# A nanobody against a DUF433 protein

Let's begin with an aspartate. It sits on a helix of our target, a DUF433 domain-containing protein from Alienimonas, just before a short proline-containing loop, and the nanobody's CDR2 gathers around it.

Target sequence: MSAPEVAGSAVIQVDPEILGGMPVFAGTRVPVDTLFVYLRKGYRVEDFCDHFPAVTAEQAGAVLEWTGRQLAAAA

Starting nanobody: QVQLQESGGGLVQPGGSLRLSCAASGSTSSINNMGWYRQAPGKQRELVAAISRRGNTEYADSVKGRFTISRDNAKNTVYLQMNSLKPEDTAVYYCTAGIVRLFITYWGQGTQVTVSS

Backbone model:
Amino acid sequence: MSAPEVAGSAVIQVDPEILGGMPVFAGTRVPVDTLFVYLRKGYRVEDFCDHFPAVTAEQAGAVLEWTGRQLAAAA
Amino acid sequence: QVQLQESGGGLVQPGGSLRLSCAASGSTSSINNMGWYRQAPGKQRELVAAISRRGNTEYADSVKGRFTISRDNAKNTVYLQMNSLKPEDTAVYYCTAGIVRLFITYWGQGTQVTVSS
């Protein structure tokens, strides 16, 4: 029960018919990994959401928060 | 705080057109993306179209070529031009506005669109 959610709905979707089952932001074809690619290249979350307007602010935030919690728990 | 007010919904015959408008008020200077979602009875709410502050757009496959999203940043207003309407477009349409730095999306109350022959 550790998957990220917004208002009780999953933020990450895996569907074999969408990009071969690559994890995407639910309701989009935008890979979740793309957010982290942008951040690693020095872009802000606002730049990511500008380029991929189908991803909501809450979805991006939920993935960021969840990922941080997973890393903290692993320590 | 952002409040969103949709308008322009109604009853229309198949093949017809409607134009939805949504005006944002309140703390509007921080709005990034605006968009439209819809929810038909018994279905999950789905993205219809979204537009970034800089004008980047995304559309659901089912509406590409028929719907056009646009925005007027000075008026903090987003529009959805819906052409060639089909019965399957019948839904409540919700306006959205996001503030990315706060990770918040605001939602309007919805406007009903009914496409019926």

All the structures and binding effects here come from computation, not from measurement. Numbering runs sequentially along each chain, without an antibody scheme.

That aspartate is the target's Asp50, hydrogen-bonded by the binder's Ser52 and Asn56. Nearby, the binder's Asn33 bonds to the backbone of target Cys49, while CDR3 lies across the helices. Each round makes swaps in the binder and is compared with the parent, the best design so far.

## CDR3 and its CDR2 neighbours

Round 1 combines Glu58→Asn, Ile99→Gly, Val100→Thr and Phe103→Tyr. The predicted effect is strongly negative, and no reliable pose emerges. In the parent, Val100 rests on target Val45, Glu46 and Cys49, and Phe103 on target Gly61 and Leu64. Hydroxyls may suit these largely nonpolar contacts poorly, though the other swaps could also matter.

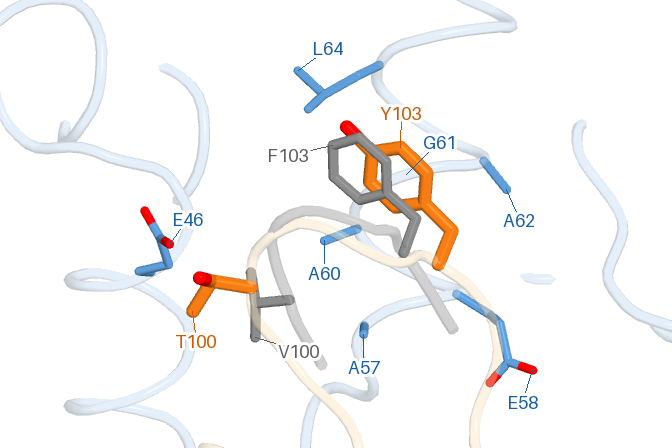
Phe103→Tyr and Val100→Thr on the parent's pose near target Glu46, Gly61 and Leu64, with old side chains gray, new ones orange and target residues blue. Dashes in these pictures mark polar contacts in a single prediction; the description keeps to bonds found in a majority of the models.

With Ile51→Leu and Phe103→Leu in round 2, the modelled interaction gets weaker. Leu103 touches target Ala57 and Gly61 but misses Leu64, suggesting that the ring's reach is useful. Position 51 stays marginal, and the binder's Asn33 loses its packing against target Pro53.

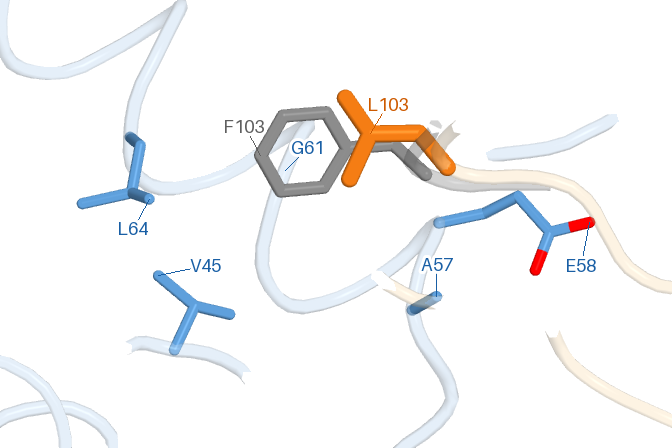
Phe103→Leu beside target Ala57, Gly61 and Leu64.

Round 3, Ile104→Val with Thr105→Ser, is computed to be favorable. Position 104 still only grazes the target. Ser105 stays against target Glu58 without threonine's backbone hydrogen bond, while the binder's Asn33 gains a bond to the backbone of target Pro53. Perhaps smaller side chains let the loops settle differently. This becomes the parent.

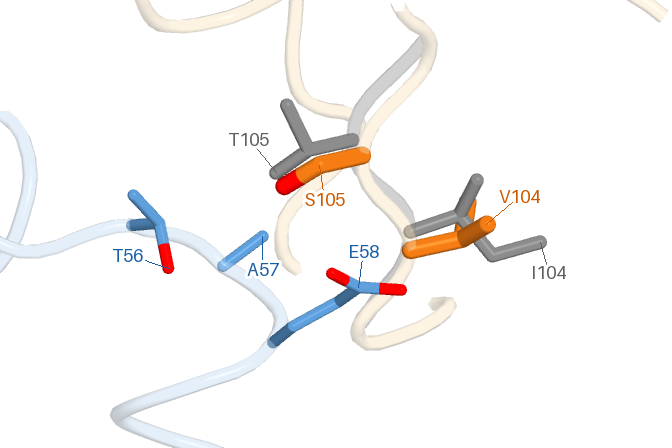
Thr105→Ser and Ile104→Val beside target Thr56, Ala57 and Glu58.

Round 4 brings Thr57→Val and Gly98→Pro, and the modelled interaction gets much weaker, with no dependable pose. Both original residues scarcely meet the target, so contacts explain little. Proline might distort the base of CDR3.

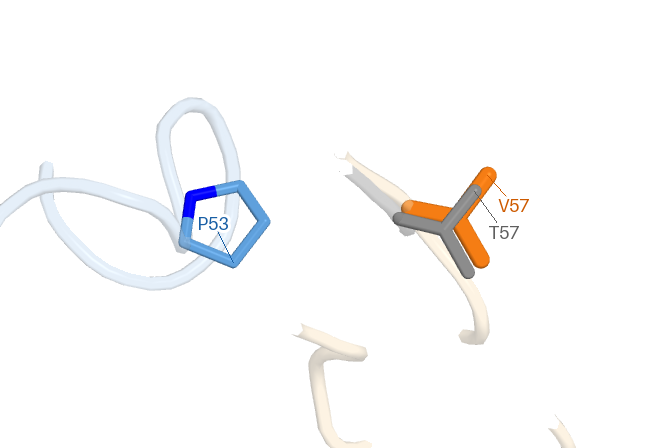
Thr57→Val near target Pro53.

For round 5 we have Glu58→Phe, Arg101→Ser, Val104→Ala and Ser105→Leu. The predicted effect is positive. Phe58 replaces a charge with a nonpolar ring against target Ala54, and Leu105 covers target Thr56 as well as Glu58. Ser101 makes no lasting contact, and Ala104 remains peripheral. The binder's Asn33, Ser52 and Arg54 each give up a hydrogen bond involving backbone, so better nonpolar packing may outweigh those losses. We carry all four swaps forward as the new parent.

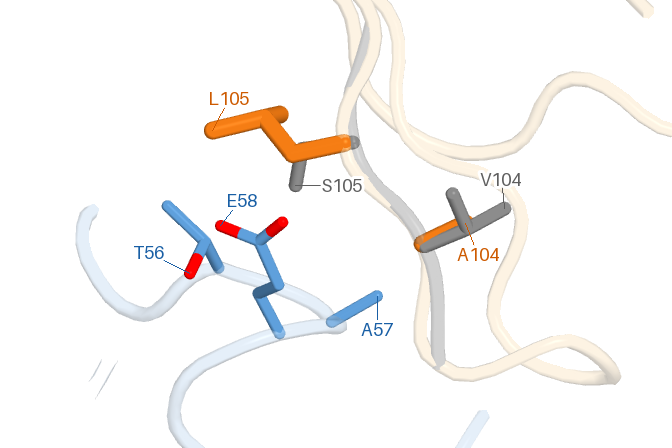
Ser105→Leu and Val104→Ala beside target Thr56, Ala57 and Glu58.

## Around the target's Cys49 and Asp50

Round 6 tries Asn33→His, Ile51→Val, Arg54→Lys and Phe103→Met, a set computed to be highly unfavorable. His33 leaves the backbone of target Cys49 for that of Ala57, and Met103 keeps target Gly61 but loses Leu64. Either loss could matter, and added bonds from the binder's Lys54 and Ser52 to target Asp50 evidently don't compensate.

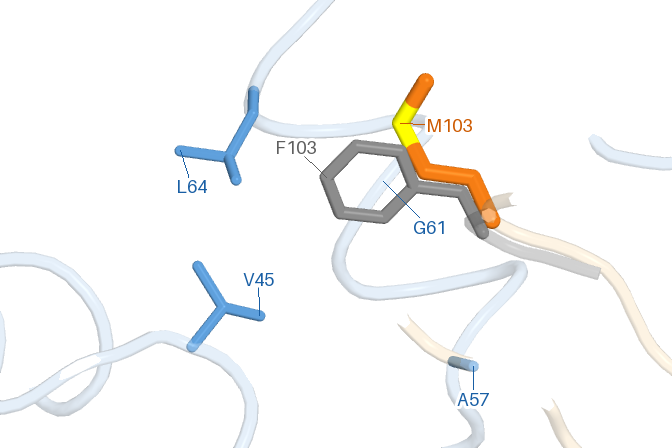
Phe103→Met near target Val45, Gly61 and Leu64.

In round 7, Asn33→Gln and Ile51→Val make the modelled interaction weaker. Yet the longer Gln33 bonds to the target backbone at Cys49, Val55 and Ala57, and CDR2 regains bonds to target Asp50. The contacts don't account for this result. Val51 hardly touches the target, though it could alter how CDR2 is supported.

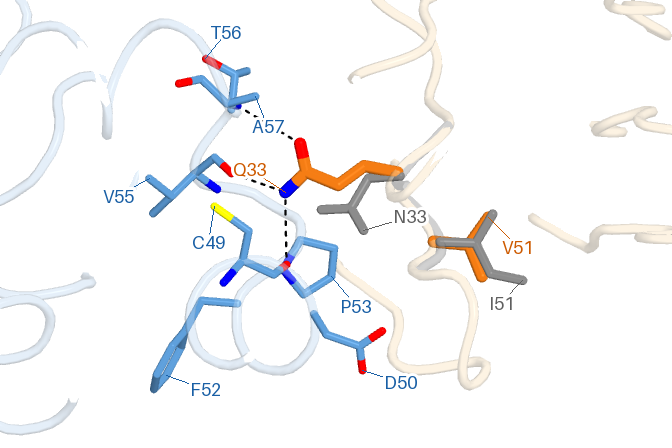
Asn33→Gln and Ile51→Val near target Cys49, Pro53, Val55 and Ala57.

The predicted effect of round 8, Asn56→Tyr with Ile99→Asn, is negative. Tyr56 lies against target Asp50, His51 and Pro53, but gives up asparagine's bonds to the side chain and backbone of that aspartate. Packing seems a poor substitute here, even with the binder's Ser52 regaining a bond. Position 99 stays on the fringe.

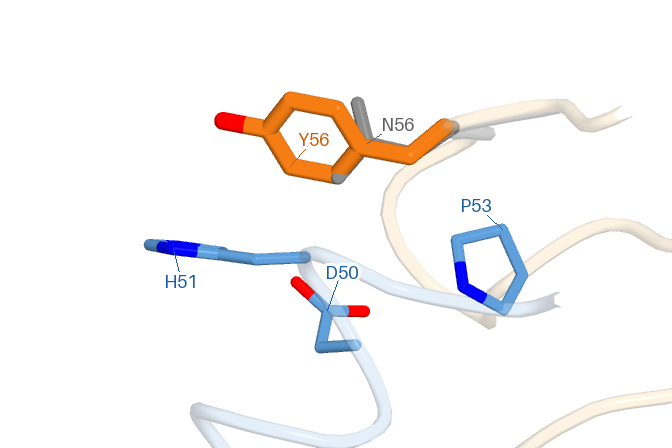
Asn56→Tyr beside target Asp50, His51 and Pro53.

## The patch under the binder's position 100

Round 9 introduces Ala50→Phe, Phe58→Trp, Val100→His and Ala104→Trp. The modelled interaction becomes far weaker, and the binder finds no convincing placement. Every swap adds bulk, so crowding is plausible, particularly where the parent's Ala50 meets target Pro53 and its Val100 nestles among target Val45, Glu46, Cys49 and Ala57.

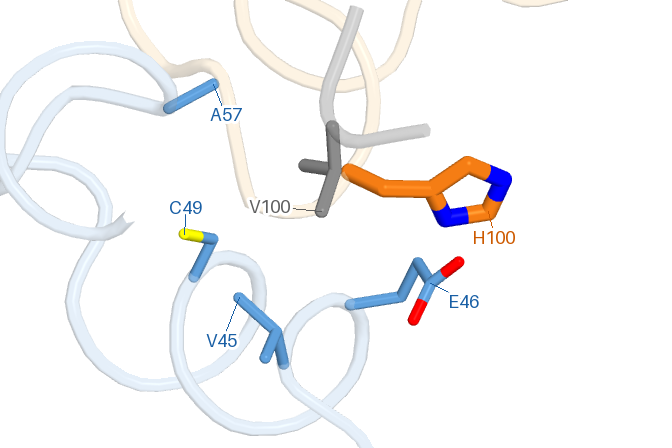
Val100→His on the parent's pose, among target Val45, Glu46, Cys49 and Ala57.

Asn33→Ile, Ala50→Leu, Ser52→Lys and Val100→Phe make up round 10, which is computed to be very unfavorable. The pose is again uncertain. Isoleucine has no side-chain group to bond with target Cys49, and the other swaps enlarge residues already in contact. We can't single out a cause.

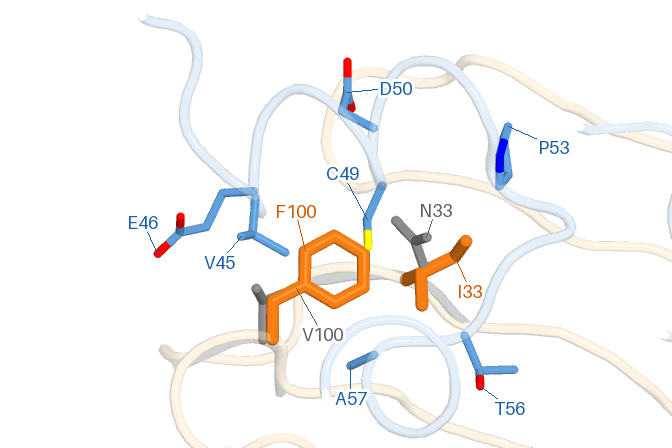
Val100→Phe and Asn33→Ile on the parent's pose, near target Val45, Cys49 and Pro53.

Round 11 pairs Arg53→Gly with Val100→Pro, and the predicted effect is sharply negative. Pro100 keeps target Glu46 and Ala57 but loses Val45 and Cys49, while position 53 stays barely in contact. The binder's Asn32 and Asn33 gain bonds to the target backbone, which suggests that such bonds can't replace valine's hydrophobic fit. Both swaps may also change loop shape.

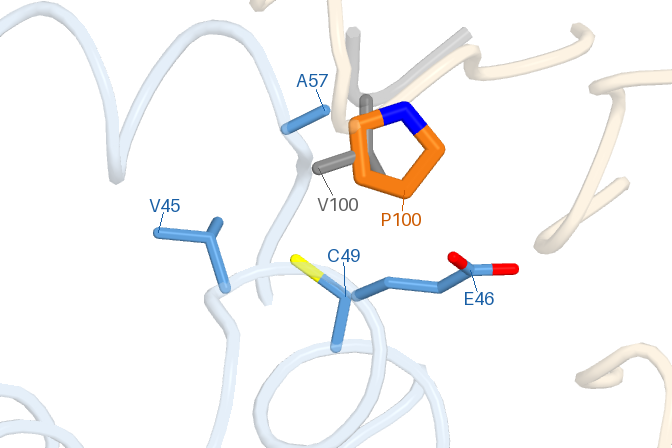
Val100→Pro among target Val45, Glu46, Cys49 and Ala57.

With Val100→Gly and Leu105→Phe in round 12, the modelled interaction weakens greatly and no trustworthy pose remains. Glycine removes the side chain that covers target Val45 and Cys49, and a rigid ring may fit less well than leucine over target Thr56 and Glu58.

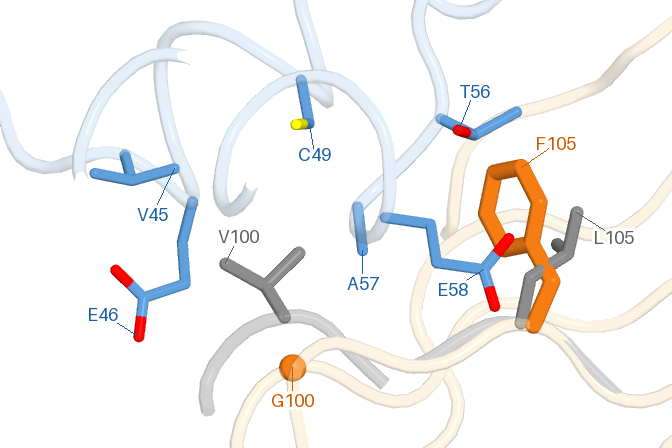
Val100→Gly and Leu105→Phe on the parent's pose, near target Val45, Cys49, Thr56 and Glu58.

## Contacts from Asp50 to Glu58 on the target

Round 13, Arg54→Tyr plus Leu105→Tyr, is computed to be strongly unfavorable. Tyr54 still meets target Asp50, and Tyr105 still meets target Thr56 and Glu58, so the contacts offer no explanation. Losing a positive charge beside the aspartate is one possibility.

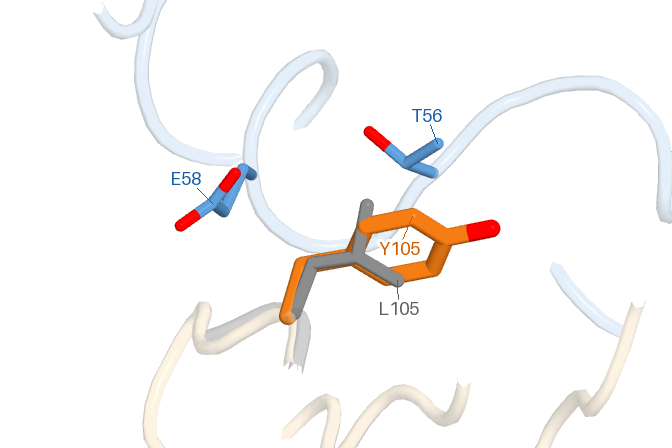
Leu105→Tyr beside target Thr56 and Glu58.

Asn56→Ser and Leu105→Met follow in round 14, with a large negative predicted effect. The binder shifts position. Ser56 loses the bonds to target Asp50 and only brushes His51, Met105 lands on target Val30 and Phe52, and Val100 leaves target Ala57. Serine may be too short to hold CDR2 in place.

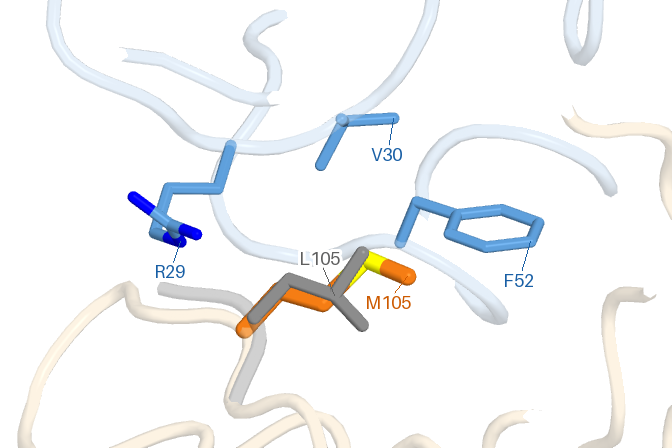
Leu105→Met near target Arg29, Val30 and Phe52, with the old binder laid onto the new pose.

Round 15 takes Ser52→Gln, Phe58→Ala, Val100→Phe and Ala104→Leu. The modelled interaction gets much weaker, without a settled pose. Alanine removes the ring from target Ala54, while the larger residues at 52 and 100 may crowd target Asp50 and Val45.

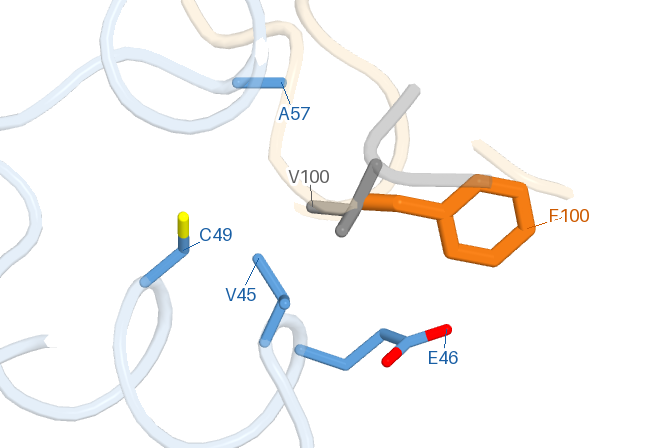
Val100→Phe on the parent's pose, among target Val45, Glu46, Cys49 and Ala57.

In round 16, Ser52→His and Leu105→Lys are computed to be highly unfavorable, and the placement is unreliable. Histidine may not fit where serine bonds to target Asp50. Lysine could in principle pair with target Glu58, but it costs leucine's branched, nonpolar surface.

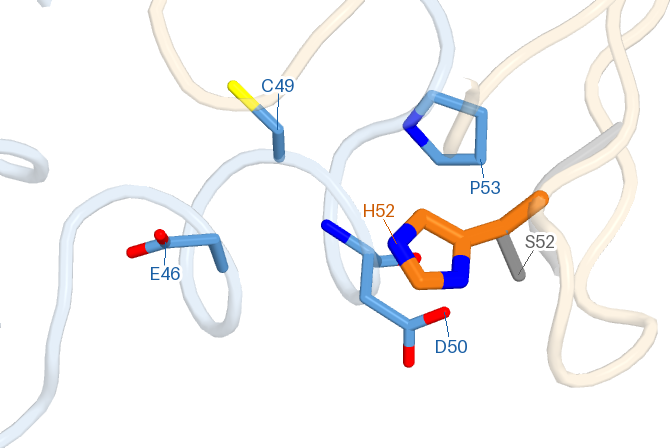
Ser52→His on the parent's pose, near target Cys49, Asp50 and Pro53.

For Asn56→Val and Val100→Lys in round 17, the predicted effect is heavily negative, with no credible pose. Valine can't reproduce asparagine's bonds to target Asp50, and lysine brings length and charge to a largely nonpolar patch, despite target Glu46 nearby.

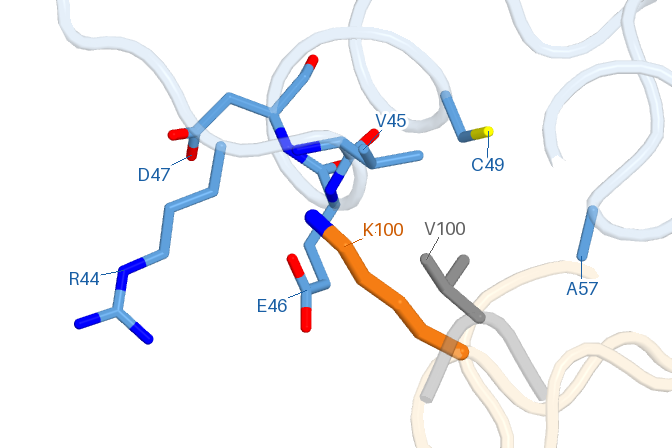
Val100→Lys on the parent's pose, near target Val45, Glu46 and Cys49.

## What this target wants

The best design is the one from round 5. It differs from the start by Glu58→Phe, Arg101→Ser, Ile104→Ala and Thr105→Leu, and its modelled interaction is much stronger, with a confidently predicted interface.

Final nanobody: QVQLQESGGGLVQPGGSLRLSCAASGSTSSINNMGWYRQAPGKQRELVAAISRRGNTFYADSVKGRFTISRDNAKNTVYLQMNSLKPEDTAVYYCTAGIVSLFALYWGQGTQVTVSS

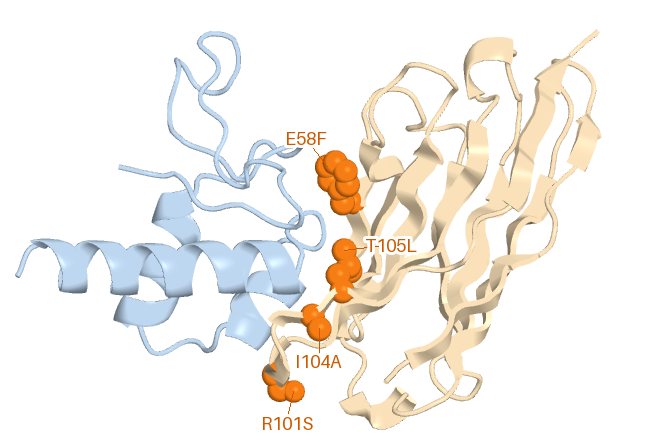
The final complex, with the target pale blue, the binder pale orange and side chains that differ from the start as orange spheres.

Swaps always come in groups here, so each position's preference is an inference. At the target's Asp50, the predictions favor compact hydrogen-bonding partners, the binder's Ser52 and Asn56, with Arg54 alongside. They also favor Asn33 for the backbone of target Cys49.

Around that polar centre, they favor nonpolar side chains of matched size. The binder's Val100 covers target Val45 and Cys49, Phe103 reaches target Gly61 and Leu64, and Leu105 lies over target Thr56 and Glu58. On the target's loop, a small binder Ala50 meets Pro53, while Phe58 and the framework's Leu47 meet Ala54.

The predictions argue against enlarging binder positions 50 and 52, replacing Val100, giving up the ring at 103, or putting proline or glycine into these CDR3 positions. Extra hydrogen bonds elsewhere do not make up for such changes in the modelled designs.